# Fitting a helical minibinder to a putative pre-16S rRNA nuclease

The starting design is a 73-residue minibinder that lays two helices against its target, a putative pre-16S rRNA nuclease from an Ignavibacteria bacterium. All structures and outcomes here come from computational prediction, and none has been tested experimentally.

Target sequence: MPKYLGIDYGLKRVGIAVSDESLTISFPRDYLPNDSKLINTLAELVKDEGIGKIVIGMPVTMSGERSEQTEITSQFSAKLKRYLEQNEISAEIDFIDERLTSRMAGAEIIRTVPRRSKRREKGLIDEMSAQIILQNYLDREKNLRQK

Starting binder sequence: MSARLRRRIRRFLRAQYRRFLDYFERNPSVSVETAENALGKVARAMDALPDDDDEEFDALERRARRFLRRRRA

Structure prediction before any mutation:
């Protein structure tokens, strides 16, 4: 089966995760810089890994209203979709809303990593954000298929 | 960070680590490098949390080290 790609879109860096072929588990990958090559790099990854679906985390406010980050993420997804279509890459784009997952705390936690432990590098828990996004999607999809 | 939130984070990260390790033990086609990268990212995230005793996670890390040693042999 085609694998899934998870994306945690950020203004400076983009979190990446890739599923296994059975769509059971999500593995974190290294960040990509958010620069002019991002879309091309993602498209190459889609081809090289055999990705059939791209899952993008969609931040929403508690009221469900769209924020500036929501609009930026939507614009990114539109650019990516256009590029894939122009290059005849048949990967589907879907979103996961943090309000709909049993793992909401995980995603929130990843973005607020405390830096006063023995490991003080910014973004250490952020390395897992895309993995969490994709894993929640995979788990939800599996539960919907099962009784 | 509240103690309740910290405990939820630890529980989540332990679950992901266990899930990875269970998967790698059942799927020998996964490279050692891929396994080390995934396990390493969780361990680094765990280290970013305030120091608490976590015997459960320590045991998982020992299990992972034994697994990786066998795969490299």
């Amino acid at each position: 089966m085609p694998k899934y790609l998870g994306i945690d879109y950020g203004l400076k860096r983009v979190g990446i995760a890739v599923s296994d072929e059975s769509l059971t588990i999500s593995f974190p990958r290294d960040y990509l810089p958010n620069d002019s090559k991002l879309i091309n790099t993602l498209a190459e990854l889609v081809k090289d890994e055999g990705i059939g679906k791209i899952v993008i985390g969609m931040p929403v406010t508690m009221s469900g209203e769209r924020s500036e980050q929501t609009e930026i993420t939507s614009q990114f997804s539109a650019k990516l979709k256009r590029y894939l279509e122009q290059n005849e890459i048949s990967a589907e784009i879907d979103f996961i809303d943090e309000r709909l997952t049993s793992r909401m705390a995980g995603a929130e936690i990843i973005r607020t990593v405390p830096r006063r432990s023995k490991r003080r590098e910014k973004g250490l828990i952020d390395e897992m954000s895309a993995q969490i996004i994709l894993q929640n999607y995979l788990d939800r999809e599996k539960n919907l298929r099962q009784k | 960070m509240s103690a309740r939130l910290r405990r939820r984070i630890r529980r989540f990260l332990r679950a992901q680590y266990r899930r990875f390790l269970d998967y790698f033990e059942r799927n020998p086609s996964v490279s050692v490098e891929t396994a080390e990268n995934a396990l390493g990212k969780v361990a680094r995230a765990m280290d970013a949390l305030p120091d608490d005793d976590d015997e459960e996670f320590d045991a998982l890390e020992r299990r992972a080290r034994r697994f990786l040693r066998r795969r490299r042999a």

The binder's helix 1 runs past the target's helical residues Ile109, Ile132 and Gln135 to a loop and strand bearing Asp20, Ile25, Phe27 and Pro28. Helix 2 meets that same Pro28, along with the target's Leu124, Glu127 and Met128.

Each variant is built on, and compared with, the best design so far, called the incumbent. Below, edited residues always belong to the binder and their contact partners to the target.

## The helix 1 face and the end of helix 2

The first variant combines p.Phe12Trp, p.Arg19Lys, p.Phe24Asp and p.Asp51Pro. In helix 1, Phe12 rests on the target's Ile132, Arg19 touches Gln135 and forms a salt bridge with Asp139, and Phe24 lies against Phe27. Asp51, in a loop, has no lasting partner.

Predicted affinity is about the same as the incumbent's, so the starting design stays. Trp12 adds contacts with Gly106 and Ile109, but Lys19 loses the salt bridge and Asp24 only grazes Phe27. Gains and losses may cancel.

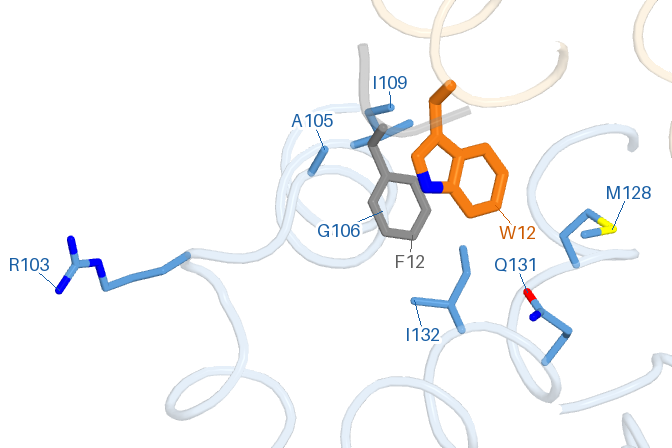
The p.Phe12Trp edit, with the old side chain in gray, the new one in orange and target residues, including Gly106, Ile109 and Ile132, in blue. Throughout, dashed lines are the polar contacts of just the one model drawn; a bond that most other predictions lack is treated as absent in the text.

The edit p.Asp47Ala replaces a helix 2 residue that just brushes the target's Lys118. Swapped into the incumbent, it leaves predicted binding essentially unaltered and is not kept. Ala47 has no stable contact, though the binder repositions and its Leu5 meets the target's Glu108. The aspartate apparently contributes little here.

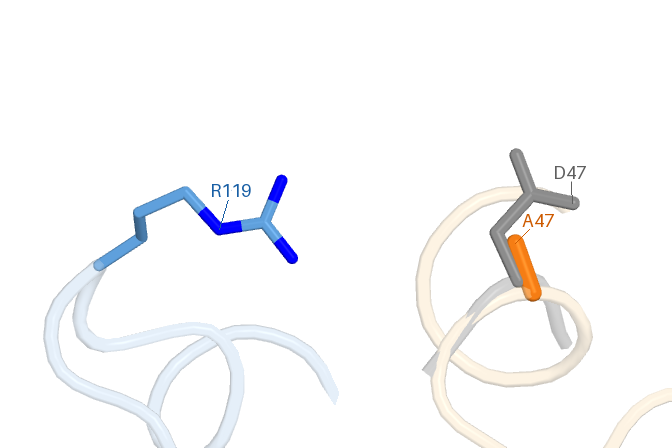
The p.Asp47Ala edit, shown with the target's Arg119.

## Around the target's Pro28 and Met128

Helix 2 receives p.Asn37Phe, p.Ala38Ser and p.Lys41Ile together. Asn37 and Ala38 only skim the target's Pro28, the latter also Phe27. Lys41 lies against Pro28 and Glu127 and forms a salt bridge with Asp30.

The modelled interaction is greatly strengthened, and this variant becomes the incumbent. The binder settles differently: Phe37 covers Pro28, Arg29, Asp30 and Glu127, Ser38 meets Pro28, and Ile41 sits among Pro28, Leu124, Glu127 and Met128. The binder's Arg44 now pairs with the target's Glu121. Burying nonpolar surface probably outweighs the lost Asp30 salt bridge, though no single edit can be credited.

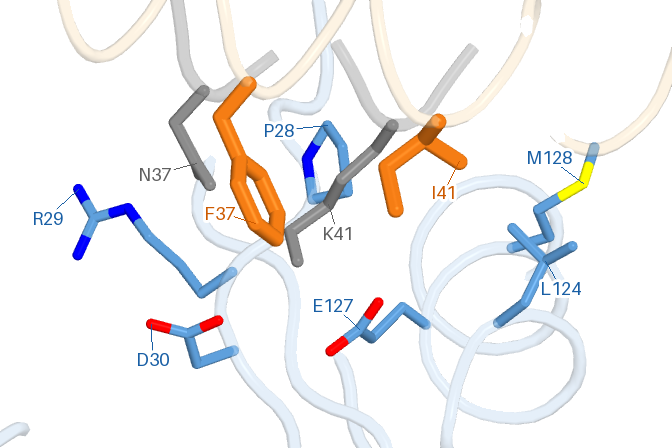
The p.Lys41Ile and p.Asn37Phe edits, with the target's Pro28, Arg29, Asp30, Leu124, Glu127 and Met128.

Next come p.Phe20His, p.Tyr23Lys and p.Ile41Leu. In helix 1, Phe20 contacts the target's Ile25, Pro28 and Gln131, while Tyr23 lies over Ile25 and Phe27 and hydrogen-bonds to Asp20. Ile41 occupies the site just described.

Predicted affinity falls far below the incumbent's. No reliable binding arrangement emerges, so there are no new contacts to interpret. Placing polar side chains on a nonpolar patch is a plausible cause, but the effect of Leu41 cannot be separated out.

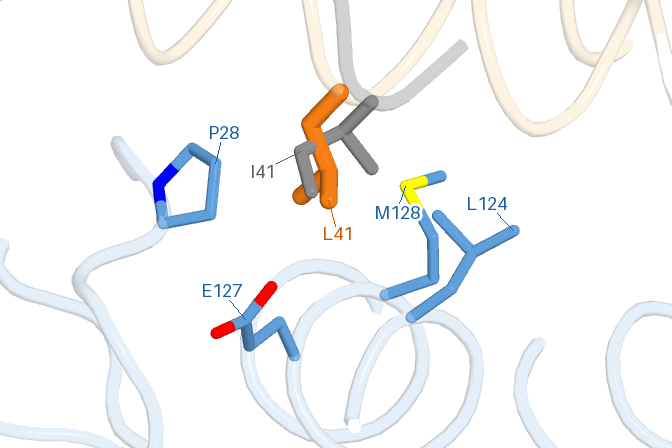
The p.Ile41Leu edit, with the target's Pro28, Leu124, Glu127 and Met128.

Another variant carries p.Phe12Leu, p.Ser38Phe and p.Ile41Thr. In the incumbent, Phe12 touches the target's Gly106, Ile109 and Ile132, Ser38 touches Pro28, and Ile41 bridges Pro28 and the Leu124–Met128 surface.

These changes severely impair predicted binding. Phe38 reaches Phe27 and Pro28, but Thr41 keeps only Leu124 and Met128, and Leu12 merely grazes Ser102. The binder moves, and its Tyr23 loses the hydrogen bond to the target's Asp20. Extra bulk at 38 and a smaller, more polar residue at 41 may together unseat the helices.

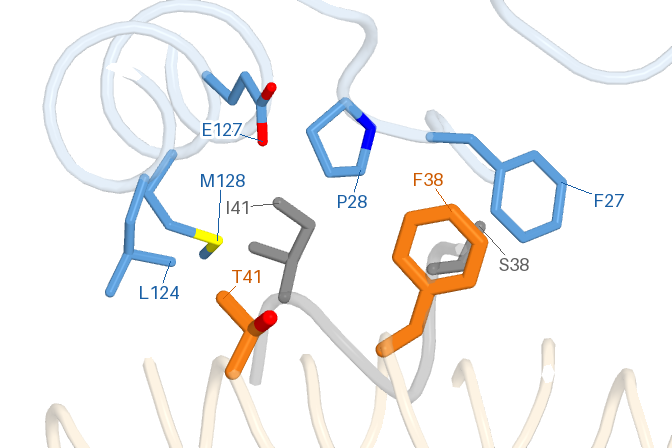
The p.Ile41Thr and p.Ser38Phe edits, with the target's Phe27, Pro28, Leu124, Glu127 and Met128.

The edits p.Met1His, p.Tyr23Glu and p.Arg44Lys follow. Met1 lightly touches the target's Thr112 and Pro114, Tyr23 bonds to Asp20, and Arg44 rests on Leu124 while pairing with Glu121.

In this variant, the computed interaction is much weakened. Glu23 still meets Ile25 and Phe27 but brings a negative charge close to Asp20. Lys44 touches Glu121 and Leu124 without a salt bridge, and His1 has no lasting contact. Repulsion in place of a hydrogen bond is a likely contributor.

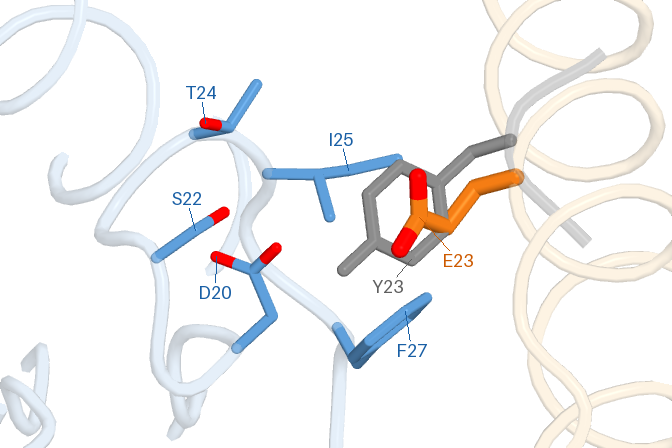
The p.Tyr23Glu edit, with the target's Asp20, Ile25 and Phe27.

The single edit p.Ala45Ile enlarges a helix 2 residue that touches only the target's Met128. Predicted affinity is higher than the incumbent's, and the edit is carried forward. Ile45 reaches Leu124 and Ile125 as well as Met128. The binder's Gln16 and Val42 also meet Met128, and its Leu13 meets Ile110. The branched side chain probably fills nonpolar space that alanine leaves empty.

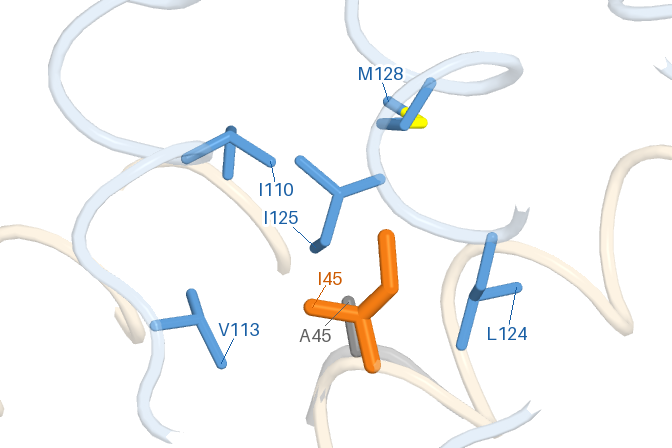
The p.Ala45Ile edit, with the target's Ile110, Val113, Leu124, Ile125 and Met128.

## Along both helices

One variant joins p.Phe12Trp, p.Gln16Tyr, p.Ile45Met and p.Asp47Gln. Phe12 now contacts the target's Gly106, Ile110 and Ile132, and Gln16 touches Met128 and hydrogen-bonds to Gln131. Ile45 lies against Leu124, Ile125 and Met128, while Asp47 has a backbone hydrogen bond with Arg119.

Introduced into the incumbent, these edits sharply reduce predicted binding. Trp12, Tyr16 and Met45 all touch Met128, but both hydrogen bonds disappear, as do the contacts of positions 12 and 13 with Ile110 and of position 45 with Ile125. The larger rings may crowd the site; broad contact need not mean good fit.

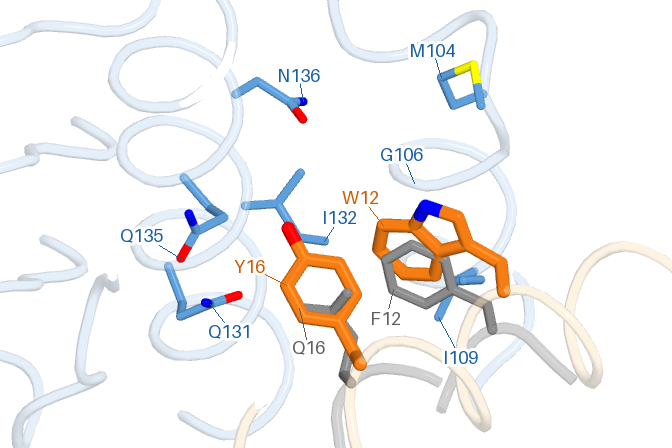
The p.Phe12Trp and p.Gln16Tyr edits, with the target's Gly106, Ile109, Gln131, Ile132 and Gln135.

The edit p.Arg26Ala alters a helix 1 residue with no regular partner on the target. The predicted interaction is preserved, and the incumbent stays. Ala26 makes no contact either, as expected for a position outside the interface.

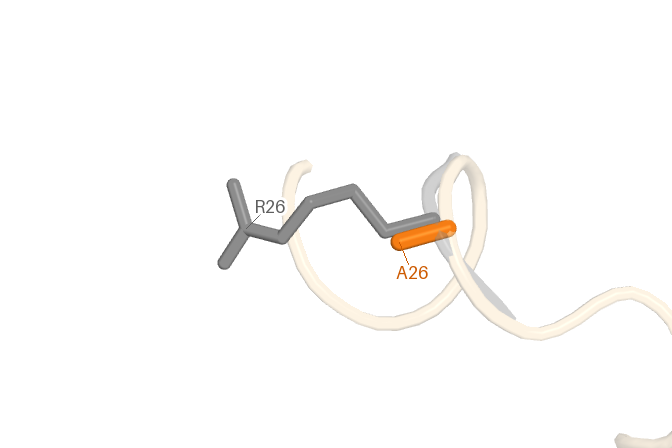
The p.Arg26Ala edit, with no target residue near enough to draw.

The next set is p.Leu13Pro, p.Phe24Leu and p.Asp47Tyr. Leu13 rests on the target's Ile110, Phe24 on Phe27, and Asp47 bonds to Arg119.

Predicted affinity is lower than the incumbent's. Pro13 meets Ile109 instead of Ile110, Leu24 retains Phe27, and Tyr47 finds no partner. Losing Ile110 may matter, and proline, which lacks a backbone amide hydrogen, may also distort helix 1.

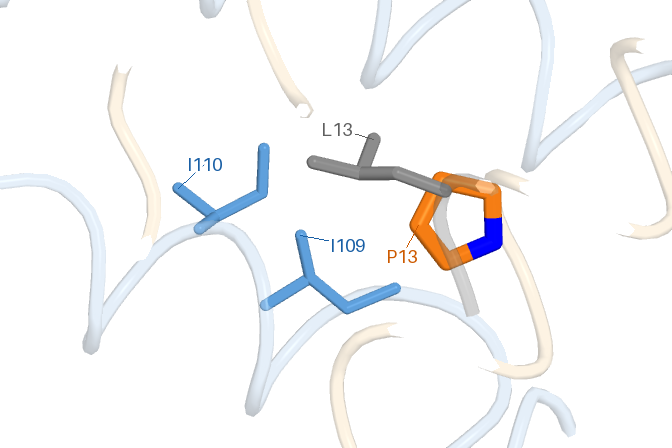
The p.Leu13Pro edit, with the target's Ile109 and Ile110.

The edits p.Leu5Val, p.Phe20Leu, p.Tyr23Leu and p.Ile41Lys are tested together. Leu5 just reaches the target's Thr112. Phe20 and Tyr23 cover the stretch from Asp20 to Pro28, and Ile41 spans Pro28, Leu124, Glu127 and Met128.

The combination greatly impairs predicted binding, and the binder cannot be placed with confidence. Leucines preserve nonpolar character but supply neither aromatic faces nor tyrosine's hydroxyl, while lysine returns a charge to a largely nonpolar site. Any of these could contribute.

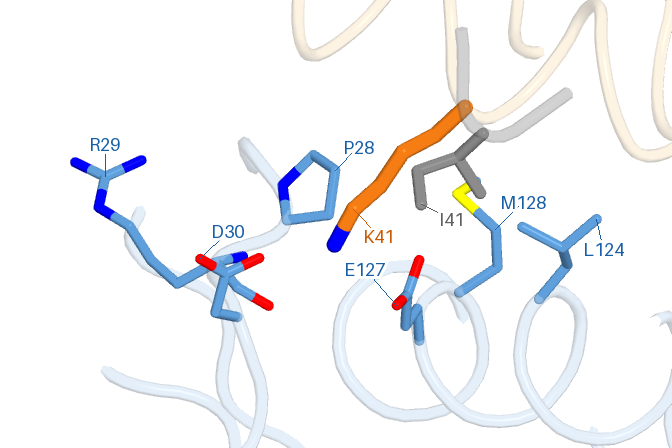
The p.Ile41Lys edit, with the target's Pro28, Asp30, Leu124, Glu127 and Met128.

A further variant has p.Tyr23Ile, p.Ile41Trp and p.Ile45Phe. Tyr23 supplies the hydrogen bond to the target's Asp20, and the two isoleucines share Leu124 and Met128.

The modelled interaction is drastically weakened, with no dependable placement of the binder. Two large rings one helical turn apart may overfill the space, and isoleucine at 23 cannot bond to Asp20.

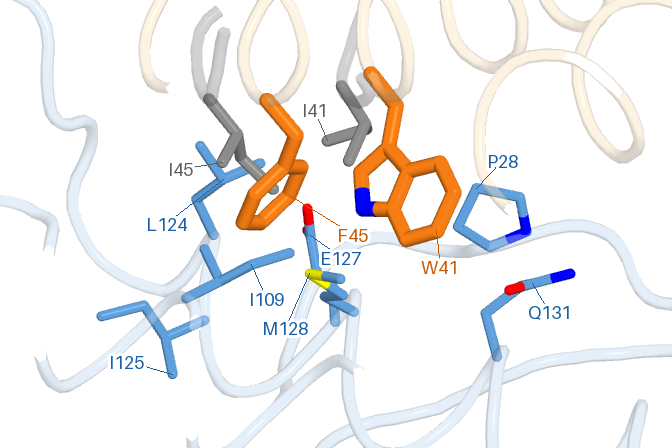
The p.Ile41Trp and p.Ile45Phe edits, with the target's Pro28, Leu124, Ile125, Glu127 and Met128.

## The connecting loop and the middle of helix 1

Here the edits are p.Leu13Ser, p.Val30Thr, p.Phe37Ile and p.Asp47His. Leu13 contacts the target's Ile110, and Val30, in the loop between the helices, contacts Phe27. Phe37 covers Pro28, Arg29 and Asp30, and Asp47 bonds to Arg119.

Predicted affinity drops below the incumbent's. Ser13, Thr30 and His47 hold no lasting contacts, and Ile37 keeps only Arg29. The binder shifts, and its Gln16 and Arg19 lose their links to Gln131 and Asp139. A new salt bridge from its Arg8 to the target's Glu108 seemingly cannot offset these losses.

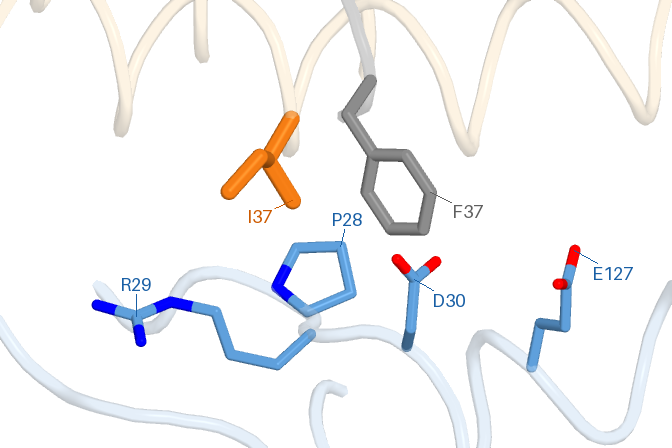
The p.Phe37Ile edit, with the target's Pro28, Arg29, Asp30 and Glu127.

The edit p.Ser29Gly changes a loop residue that stays clear of the target. Swapped into the incumbent, it makes no appreciable difference to predicted binding and is not retained. Gly29 also lacks a partner, and the binder's Arg44 loses contact with the target's Glu121 at little apparent cost.

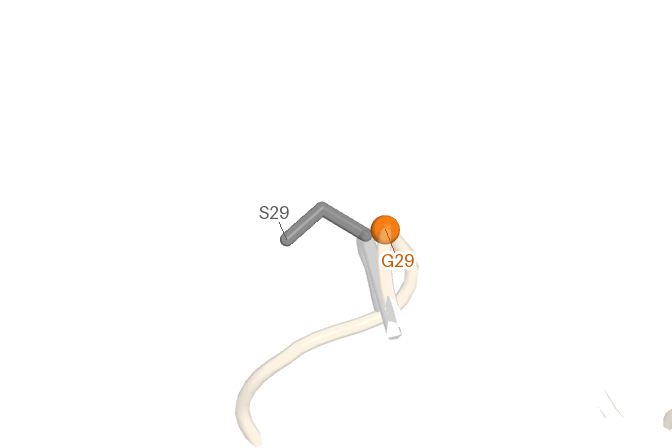
The p.Ser29Gly edit, with no target residue within drawing range.

The edit p.Leu13Val shortens the side chain that rests on the target's Ile110. In this variant, the predicted interaction is greatly weakened. Val13 only grazes Ile109. Leucine's reach probably matters, since proline and serine also miss Ile110, although the contacts do not explain why valine alone costs more than either of those combined variants.

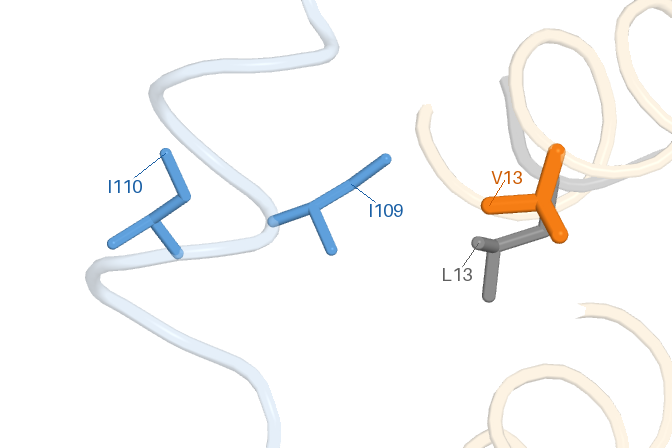
The p.Leu13Val edit, with the target's Ile109 and Ile110.

Another variant combines p.Phe12Leu, p.Gln16Ile, p.Arg26Ala and p.Asp51Pro. Phe12 touches the target's Gly106, Ile110 and Ile132, while Gln16 touches Met128 and bonds to Gln131. Arg26 has no partner, and Asp51 now forms a salt bridge with Arg119.

Predicted affinity is higher, and this variant becomes the incumbent. Leu12 keeps only Gly106, while Ile16 contacts Met128 and takes over Ile132. Ala26 and Pro51 have no stable contacts, and the binder's Arg19 gains a hydrogen bond to the backbone of the target's Thr24. Leu12 and Ile16 may fit well as a pair, but neither is tested alone, and Leu12 also appears in a much poorer variant. Ala26 is neutral by itself.

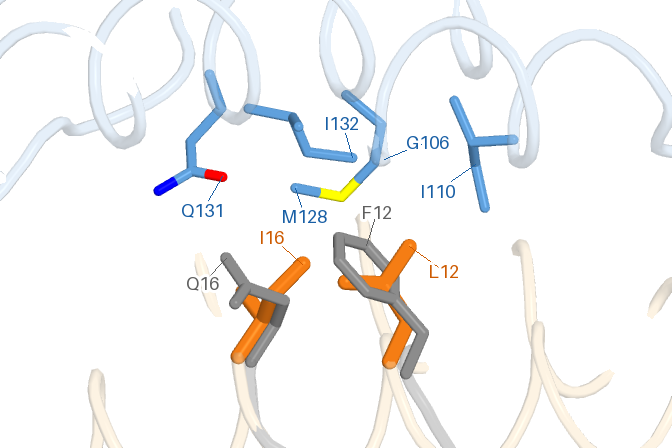
The p.Phe12Leu and p.Gln16Ile edits, with the target's Gly106, Ile110, Met128, Gln131 and Ile132.

## The assembled interface

This last incumbent is the best design overall, with a confidently modelled interface and predicted binding far better than at the start. It carries p.Phe12Leu, p.Gln16Ile, p.Arg26Ala, p.Asn37Phe, p.Ala38Ser, p.Lys41Ile, p.Ala45Ile and p.Asp51Pro.

Final binder sequence: MSARLRRRIRRLLRAIYRRFLDYFEANPSVSVETAEFSLGIVARIMDALPPDDDEEFDALERRARRFLRRRRA

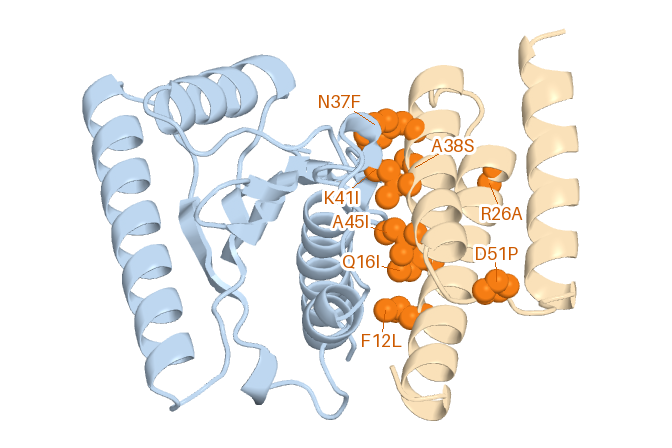
The whole final complex, with the target in pale blue, the binder in pale orange and side chains that differ from the start as orange spheres.

## What the target wants from a binder

The predictions favor medium-sized nonpolar side chains against the target's Ile110, Leu124, Ile125, Met128 and Ile132. Single edits support leucine at binder position 13 and isoleucine at 45. Isoleucine at 16 and 41, and leucine at 12, are supported only in combination.

Along the target's Asp20–Asp30 stretch, they favor aromatic residues at binder positions 20, 23 and 37, with a small residue at 38. Every variant that replaces Tyr23, and so its hydrogen bond to Asp20, is predicted to bind far less well, though each carries other edits. The binder's Arg19 supplies a salt bridge to the target's Asp139 at the rim, while positions 26 and 29 appear tolerant.

The predictions argue against shortening Leu13 and, less directly, against a negative charge near the target's Asp20, polar or charged residues at binder position 41, and large rings crowded around the target's Met128.